Scientist: The target is a bacterial WG repeat-containing protein, or possibly one domain of it.

Target sequence: MNKDVSTDKGQKFFVVEKKYKFGIMDNYRKWIVKPQNYLIKYFDKDIGFIISNGLYYGIMDMQGKLIIKPQYDAIYKFSNKLYKISIKDKIGIINEKGKTILEPKFDYINTDDYPFKFKQGTRYGFFG

Starting minibinder sequence: MLDNFRVLVLVYKYGNFSVDQAVFISKLMFKKAKERGLSEEQVEKVVEMLKEKVKGKKRTNEELKKDVKEVFKEFEKEEEKKQ

Predicted complex (target, then binder):
């Protein structure tokens, strides 16, 4: 089953399965990423793809290079350059290059407003 | 040989689950399948059974966990009848 991923400029990328591996083609049927052992969840127009090896999530760039090796239980983009990540139900923040901004030690981090509010046990704080 | 990623692909492709659901399900299925020494073909059968069990239903992860457990029990009963 093939699934497309669109950019802000209307360019489409297609997730293509071949022999139980997944790759990415552009709309001219050229491989951007040849089939590999990653399932592709999300396209970030600035960075690339959120991927999974079935155990963990990582980030792969537009050339198929791992920016973040699969190591997090979840990855969610919440800003242009920042991602929420989780490990064993603890939340942290990394940047687009994989640098840890907040260690995954918090029960949650509210990223809807700035400065960001976090909770650790019964304590609250702000990051910004 | 059955590995973590092959189970993920079977769940995602044949089970018609979202990526997040498939990752959640495949972790459970790989553990259970490995413990039981199941072949890839047997895992495909379990995935088809899961697909039919959840067909037309919205499921939480907790409900999916229960569905996986029930499907494995049902699969084991069917395999016992086959010798």
């Amino acid at each position: 089953m093939n699934k497309d991923v669109s950019t802000d400029k209307g360019q489409k990328f297609f997730v293509v399965e071949k022999k139980y591996k997944f790759g990415i083609m552009d709309n001219y049927r050229k491989w951007i990423v040849k089939p590999q052992n990653y399932l592709i969840k999300y396209f970030d127009k600035d960075i690339g793809f959120i991927i999974s090896n079935g155990l963990y999530y990582g980030i792969m760039d537009m050339q198929g290079k791992l920016i973040i090796k699969p190591q997090y239980d979840a990855i969610y983009k919440f800003s242009n350059k920042l991602y929420k990540i989780s490990i064993k139900d603890k939340i942290g923040i990394i940047n687009e290059k994989g640098k840890t901004i907040l260690e995954p030690k918090f029960d949650y981090i509210n990223t809807d407003d700035y400065p960001f509010k976090f909770k650790q046990g019964t304590r609250y704080g702000f990051f910004g | 040989m059955l590995d973590n990623f092959r189970v993920l692909v079977l769940v995602y492709k044949y089970g018609n689950f979202s990526v997040d659901q498939a990752v959640f399900i495949s972790k459970l299925m790989f553990k259970k399948a490995k413990e039981r020494g199941l072949s890839e073909e047997q895992v495909e059968k379990v995935v088809e059974m899961l697909k039919e069990k959840v067909k037309g239903k919205k499921r939480t992860n907790e409900e999916l966990k229960k569905d996986v457990k029930e499907v494995f029990k049902e699969f084991e009963k069917e395999e016992e009848k086959k010798q």

Colleague: The structures and binding effects are all computed estimates, which only experiments could confirm.

Scientist: The first design has K13M, in the binder's first helix. The lysine forms a salt bridge with the target's E17. What does methionine do?

Colleague: It makes a poorer predicted binder, so the starting design stays. M13 rests against E17 without pairing charges, and the binder's F5 gains contact with the target's L39. Losing the charge pair may contribute here, but that doesn't establish that the position needs a charge.

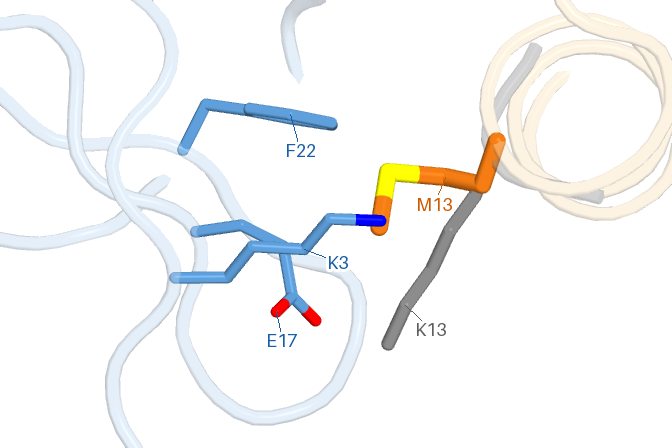
K13M near the target's K3, E17 and F22, with the old side chain gray, the new one orange and target residues blue. These views use one predicted model apiece and draw its polar contacts as dashes; the description keeps to bonds found in a majority of the models.

Scientist: What about N16D? That asparagine is in a binder loop and has no lasting contact with the target.

Colleague: Predicted binding is about the same, and N16 stays. Aspartate finds no regular partner either, which probably explains why the added charge matters little.

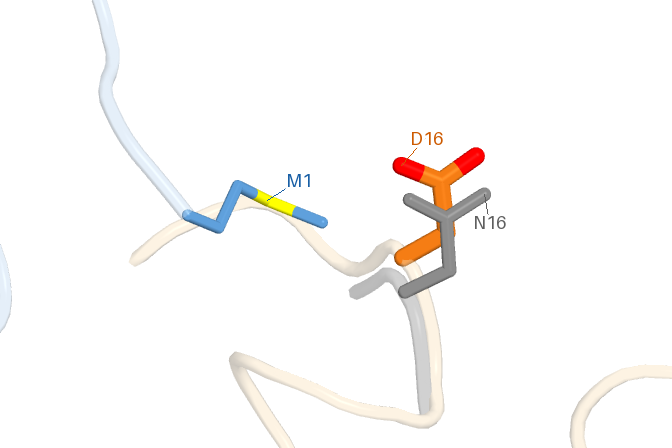
N16D, shown with the target's M1.

Scientist: In the binder's third helix, E40 only grazes the target's Y20. How does E40K fare?

Colleague: Predicted affinity falls, so it isn't carried forward. The lysine does form a hydrogen bond with Y20, and the contacts don't explain the decline.

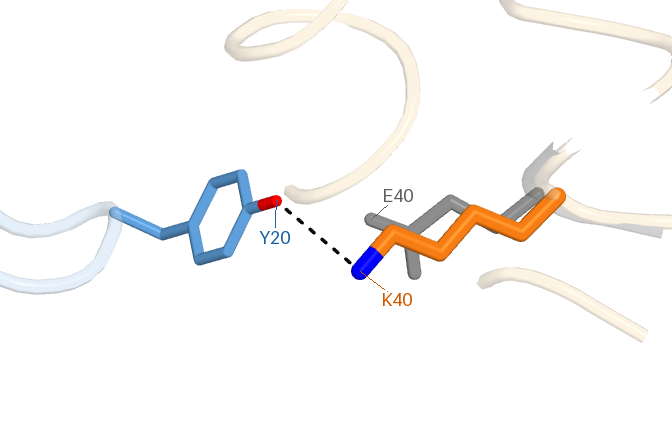
E40K beside the target's Y20.

Scientist: V19, in the binder's second helix, sits against the target's L39 and K41. What happens with V19I?

Colleague: That replacement is expected to reduce affinity, and valine stays. Isoleucine holds on to K41 but loses L39, while the binder's Y12 loses contact with the target's F22. The extra carbon may be too much for a snug site, disturbing the packing nearby.

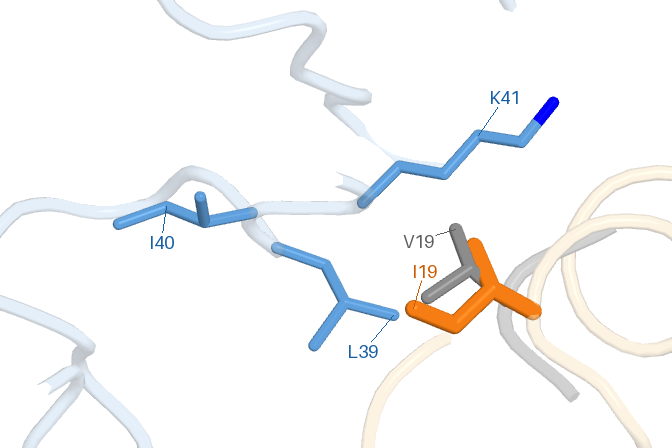
V19I with the target's L39, I40 and K41.

Scientist: Back in the first helix, Y12 lies against the target's K3, F22 and L39. And Y12N?

Colleague: Predicted binding is far weaker, so the tyrosine remains. Asparagine reaches only L39, and the salt bridge from the binder's K13 to the target's E17 also disappears. A short polar side chain probably can't cover the hydrophobic surface of F22 and L39 as an aromatic ring does.

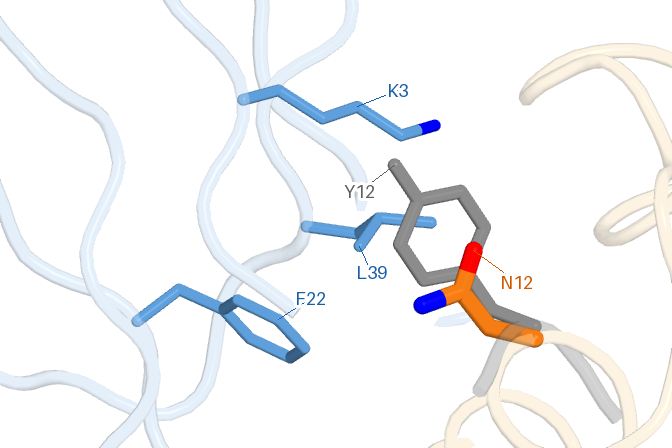
Y12N with the target's K3, F22 and L39.

Scientist: In the same helix, N4 hydrogen-bonds to the backbone of the target's N53 and touches L55. What does N4D give?

Colleague: A design that is much less likely to bind, by the model, so N4 stays. No reliable bound arrangement emerges, leaving no new contacts to read. One possibility is that asparagine's amide donates a hydrogen bond to a backbone carbonyl, which a charged aspartate cannot do.

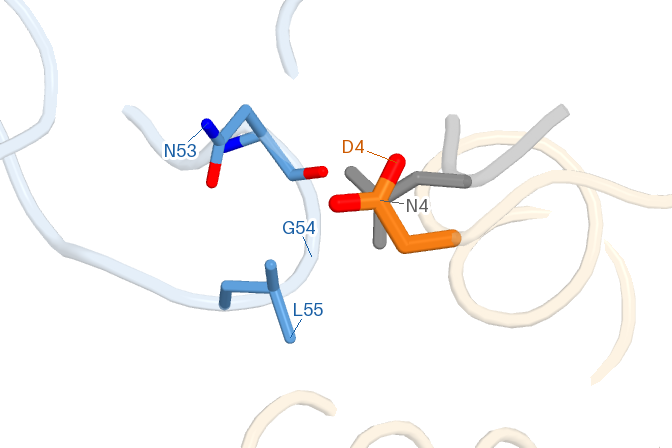
N4D beside the target's N53, G54 and L55.

Scientist: What about V19L, again replacing the valine that meets the target's L39 and K41?

Colleague: Predicted affinity falls sharply, and the starting sequence is still the best design so far. The prediction can't place this binder with confidence. Since isoleucine and leucine are both hydrophobic and both larger than valine, limited room seems the likeliest cause.

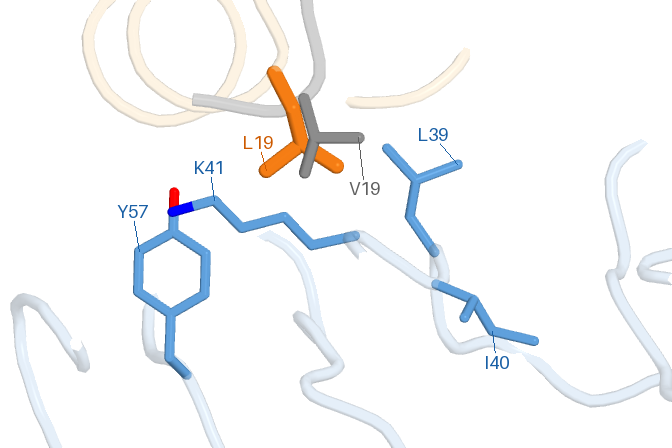
V19L with the target's L39, I40, K41 and Y57.

Scientist: K27, in the second helix, leans on the target's L55 and hydrogen-bonds to its backbone. How does K27Q compare?

Colleague: Expected affinity hardly moves, and lysine is kept. Glutamine retains the contact with L55 and bonds to the backbones of both G54 and L55, though the binder's N4 loses touch with L55. This target loop seems to accept a long hydrogen-bond donor with or without a charge.

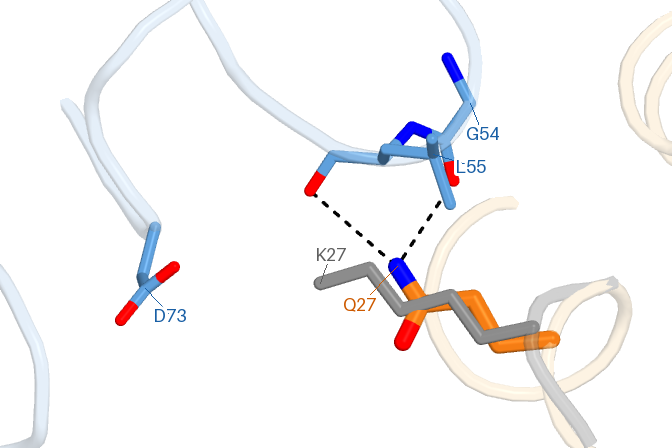
K27Q with the target's G54, L55 and D73.

Scientist: K51, in the third helix, has no persistent partner on the target. What does K51R do?

Colleague: It is about as good a predicted binder, so K51 remains. Arginine also stays clear of the target and preserves the positive charge, so the interface presumably sees little difference.

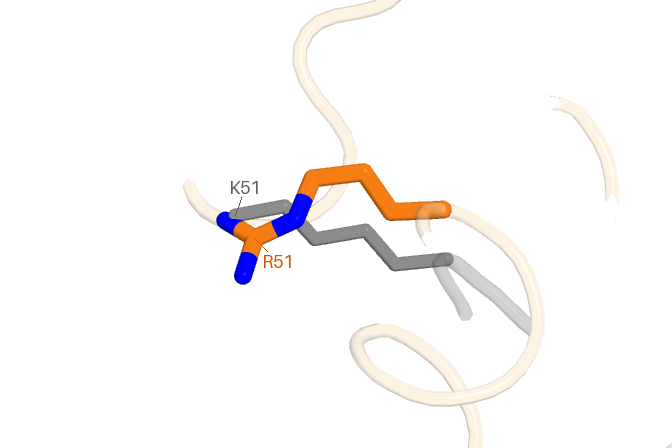
K51R, with no target residue close enough to be drawn.

Scientist: In that helix too, E44 just brushes the target's Y20. What about E44K?

Colleague: Predicted binding is stronger, and this becomes the best design so far. K44 has no steady contact with the target, so no direct interaction accounts for the gain. The charge reversal might act at longer range or within the binder, but E40K, a turn away, went the other way, which argues against a simple preference for positive charge.

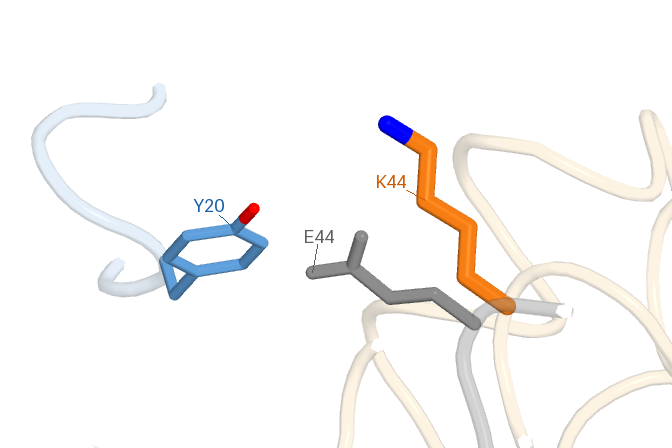
E44K near the target's Y20.

Scientist: With K44 in place, the next design adds E48I. That third-helix glutamate makes no regular contact with the target.

Colleague: The model rates it about equally likely to bind, so E48 stays. Isoleucine doesn't engage the target either. A hydrophobic side chain probably offers little without a surface to bury it against.

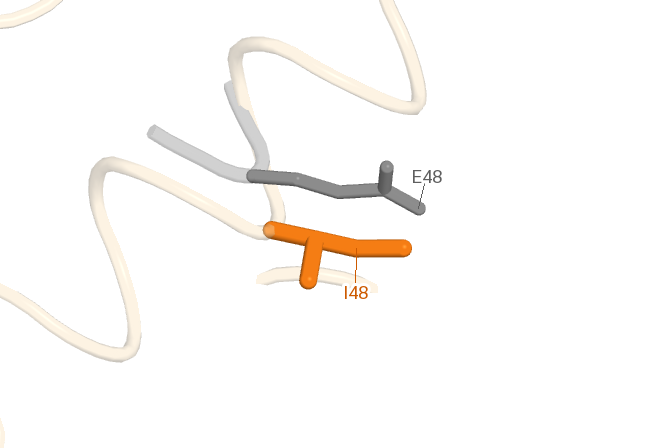
E48I, with no target residue near enough to show.

Scientist: D20, in the second helix, lies against the target's K41, forms a salt bridge with it and hydrogen-bonds to Y57. What happens with D20K?

Colleague: It is a far poorer predicted binder, and aspartate is retained. The lysine only skims Y57 and Y76, with the salt bridge and hydrogen bond both gone. The binder's K13 settles against the target's E17, but that doesn't compensate. Putting a positive charge near K41 likely turns attraction into repulsion.

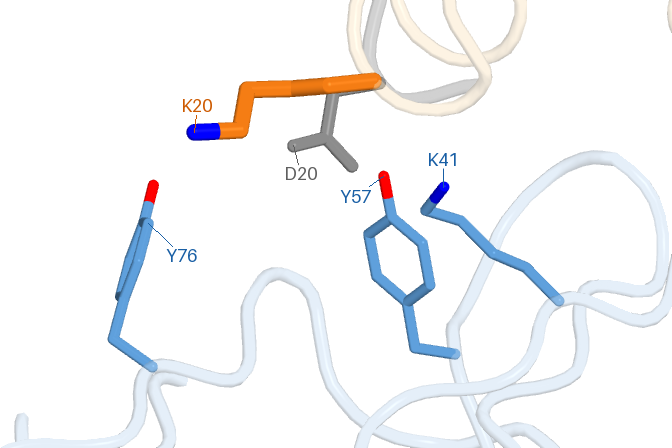
D20K with the target's K41, Y57 and Y76.

Scientist: L8, in the first helix, rests on the target's L39 and G54. How does L8Y fare?

Colleague: It is expected to reduce affinity greatly, so it is set aside. Tyrosine touches L39, S52, N53 and G54, and even hydrogen-bonds to S52. The bulky ring may crowd this loop and keep the rest of the binder from seating well, despite those added contacts.

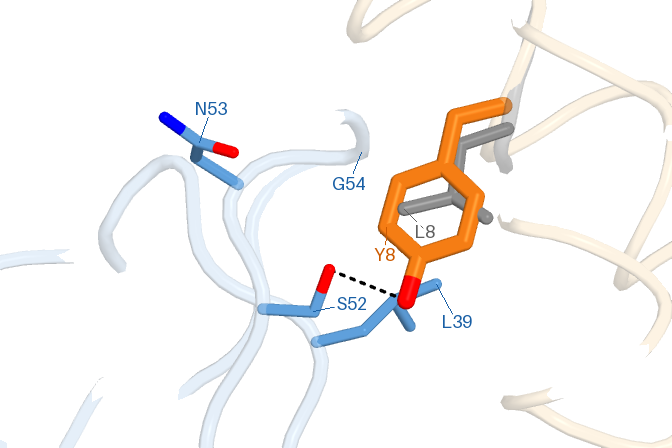
L8Y with the target's L39, S52, N53 and G54.

Scientist: And L8A, replacing that same leucine against the target's L39 and G54?

Colleague: Predicted affinity rises, making the design with L8A and E44K the best design so far. Alanine itself makes only faint contact with L39 and G54. Elsewhere, the binder's N4 gains a hydrogen bond to the backbone of the target's G54, its V23 meets G54, and its K13 lies against E17. A small side chain probably lets the helices settle closer to the target, which also fits the result with tyrosine.

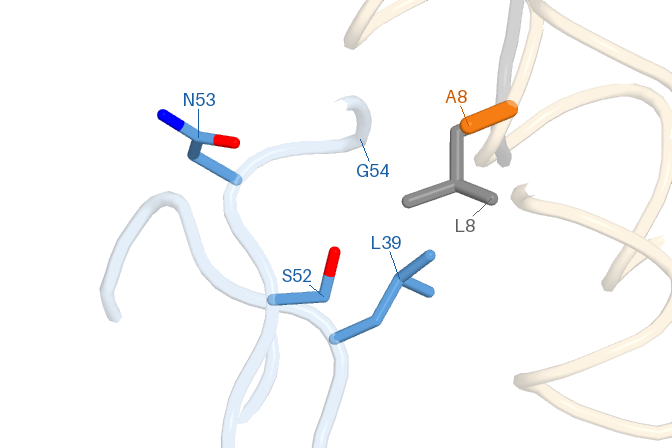
L8A with the target's L39, S52, N53 and G54.

Scientist: On that background, what about L10I? This first-helix leucine has only glancing contact with the target's Y20.

Colleague: Predicted binding is essentially unchanged, and leucine stays. Isoleucine brushes Y20 just as lightly. At the edge of the interface, the shape of the branch seems to matter little.

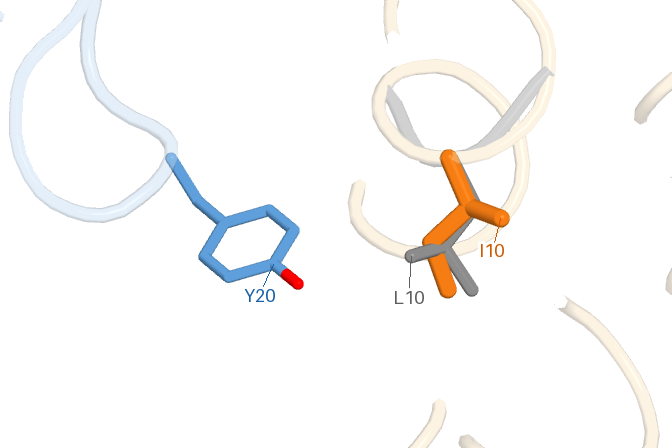
L10I beside the target's Y20.

Scientist: The binder's K13 now rests against the target's E17 as well as forming the salt bridge. What does K13V do?

Colleague: Predicted affinity holds about level, so K13 is kept. Valine gives up E17 and contacts the target's F22, while the binder's L10 comes to rest against Y20. That hydrophobic packing may offset the lost charge pair, so the salt bridge looks replaceable. Methionine fared worse, but it was in a design without L8A and E44K, so the comparison is imperfect.

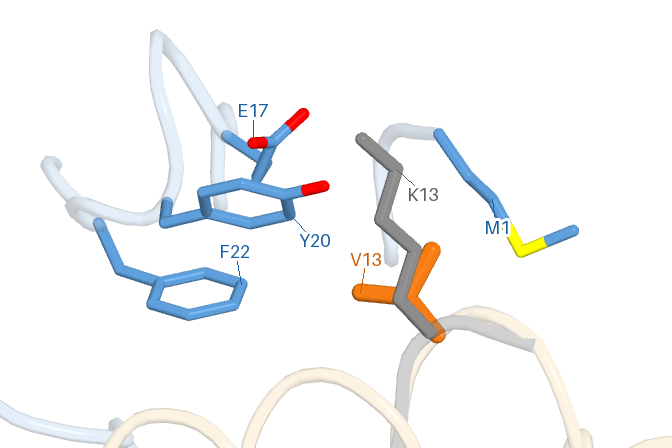
K13V with the target's M1, E17, Y20 and F22.

Scientist: Which design comes out best overall?

Colleague: The one carrying L8A and E44K. Its predicted binding is far stronger than that of the starting design, and its interface is modelled with confidence.

Final sequence: MLDNFRVAVLVYKYGNFSVDQAVFISKLMFKKAKERGLSEEQVKKVVEMLKEKVKGKKRTNEELKKDVKEVFKEFEKEEEKKQ

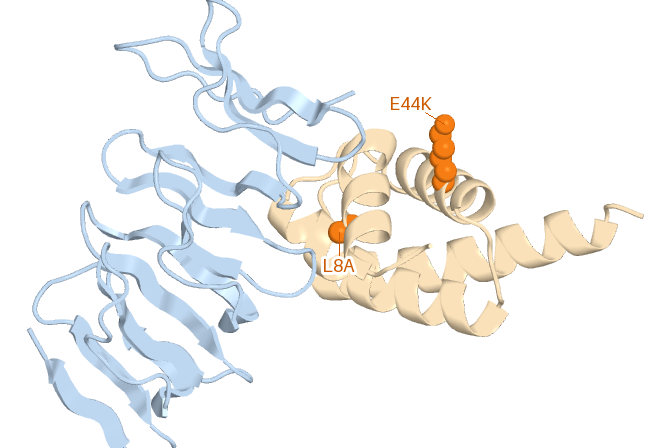
The whole final complex, with the target pale blue, the binder pale orange and the changed side chains, A8 and K44, as orange spheres.

Scientist: So what does this target want from a binder?

Colleague: The predictions favor a close fit by the first two helices. In the first, an aromatic residue at position 12 covers the target's F22 and L39, and in the final design that tyrosine also hydrogen-bonds to N2 and D4. The binder's F5 meets the target's N37, Y38 and N53, its R6 meets Y20, and its V9 meets Y20 and F22, though no replacement probes those positions.

Along the target's G54 and L55, the predictions favor hydrogen bonds to the backbone, supplied by the binder's N4, S26 and K27, with glutamine serving about as well at 27. Alanine at position 8 appears to leave room for that approach, and the binder's V23 lies against G54, L55 and Y57. Beside the target's K41, valine is favored at position 19 and aspartate at 20, which also bonds to Y57. Position 13 can take lysine facing E17 or valine facing F22. In the third helix, lysine is favored at 44 and glutamate at 40, for reasons the contacts leave open.

The changes to avoid, by these predictions, are a bulky ring at 8, a side chain larger than valine at 19, a small polar residue at 12, a negative charge at 4 and a positive charge at 20.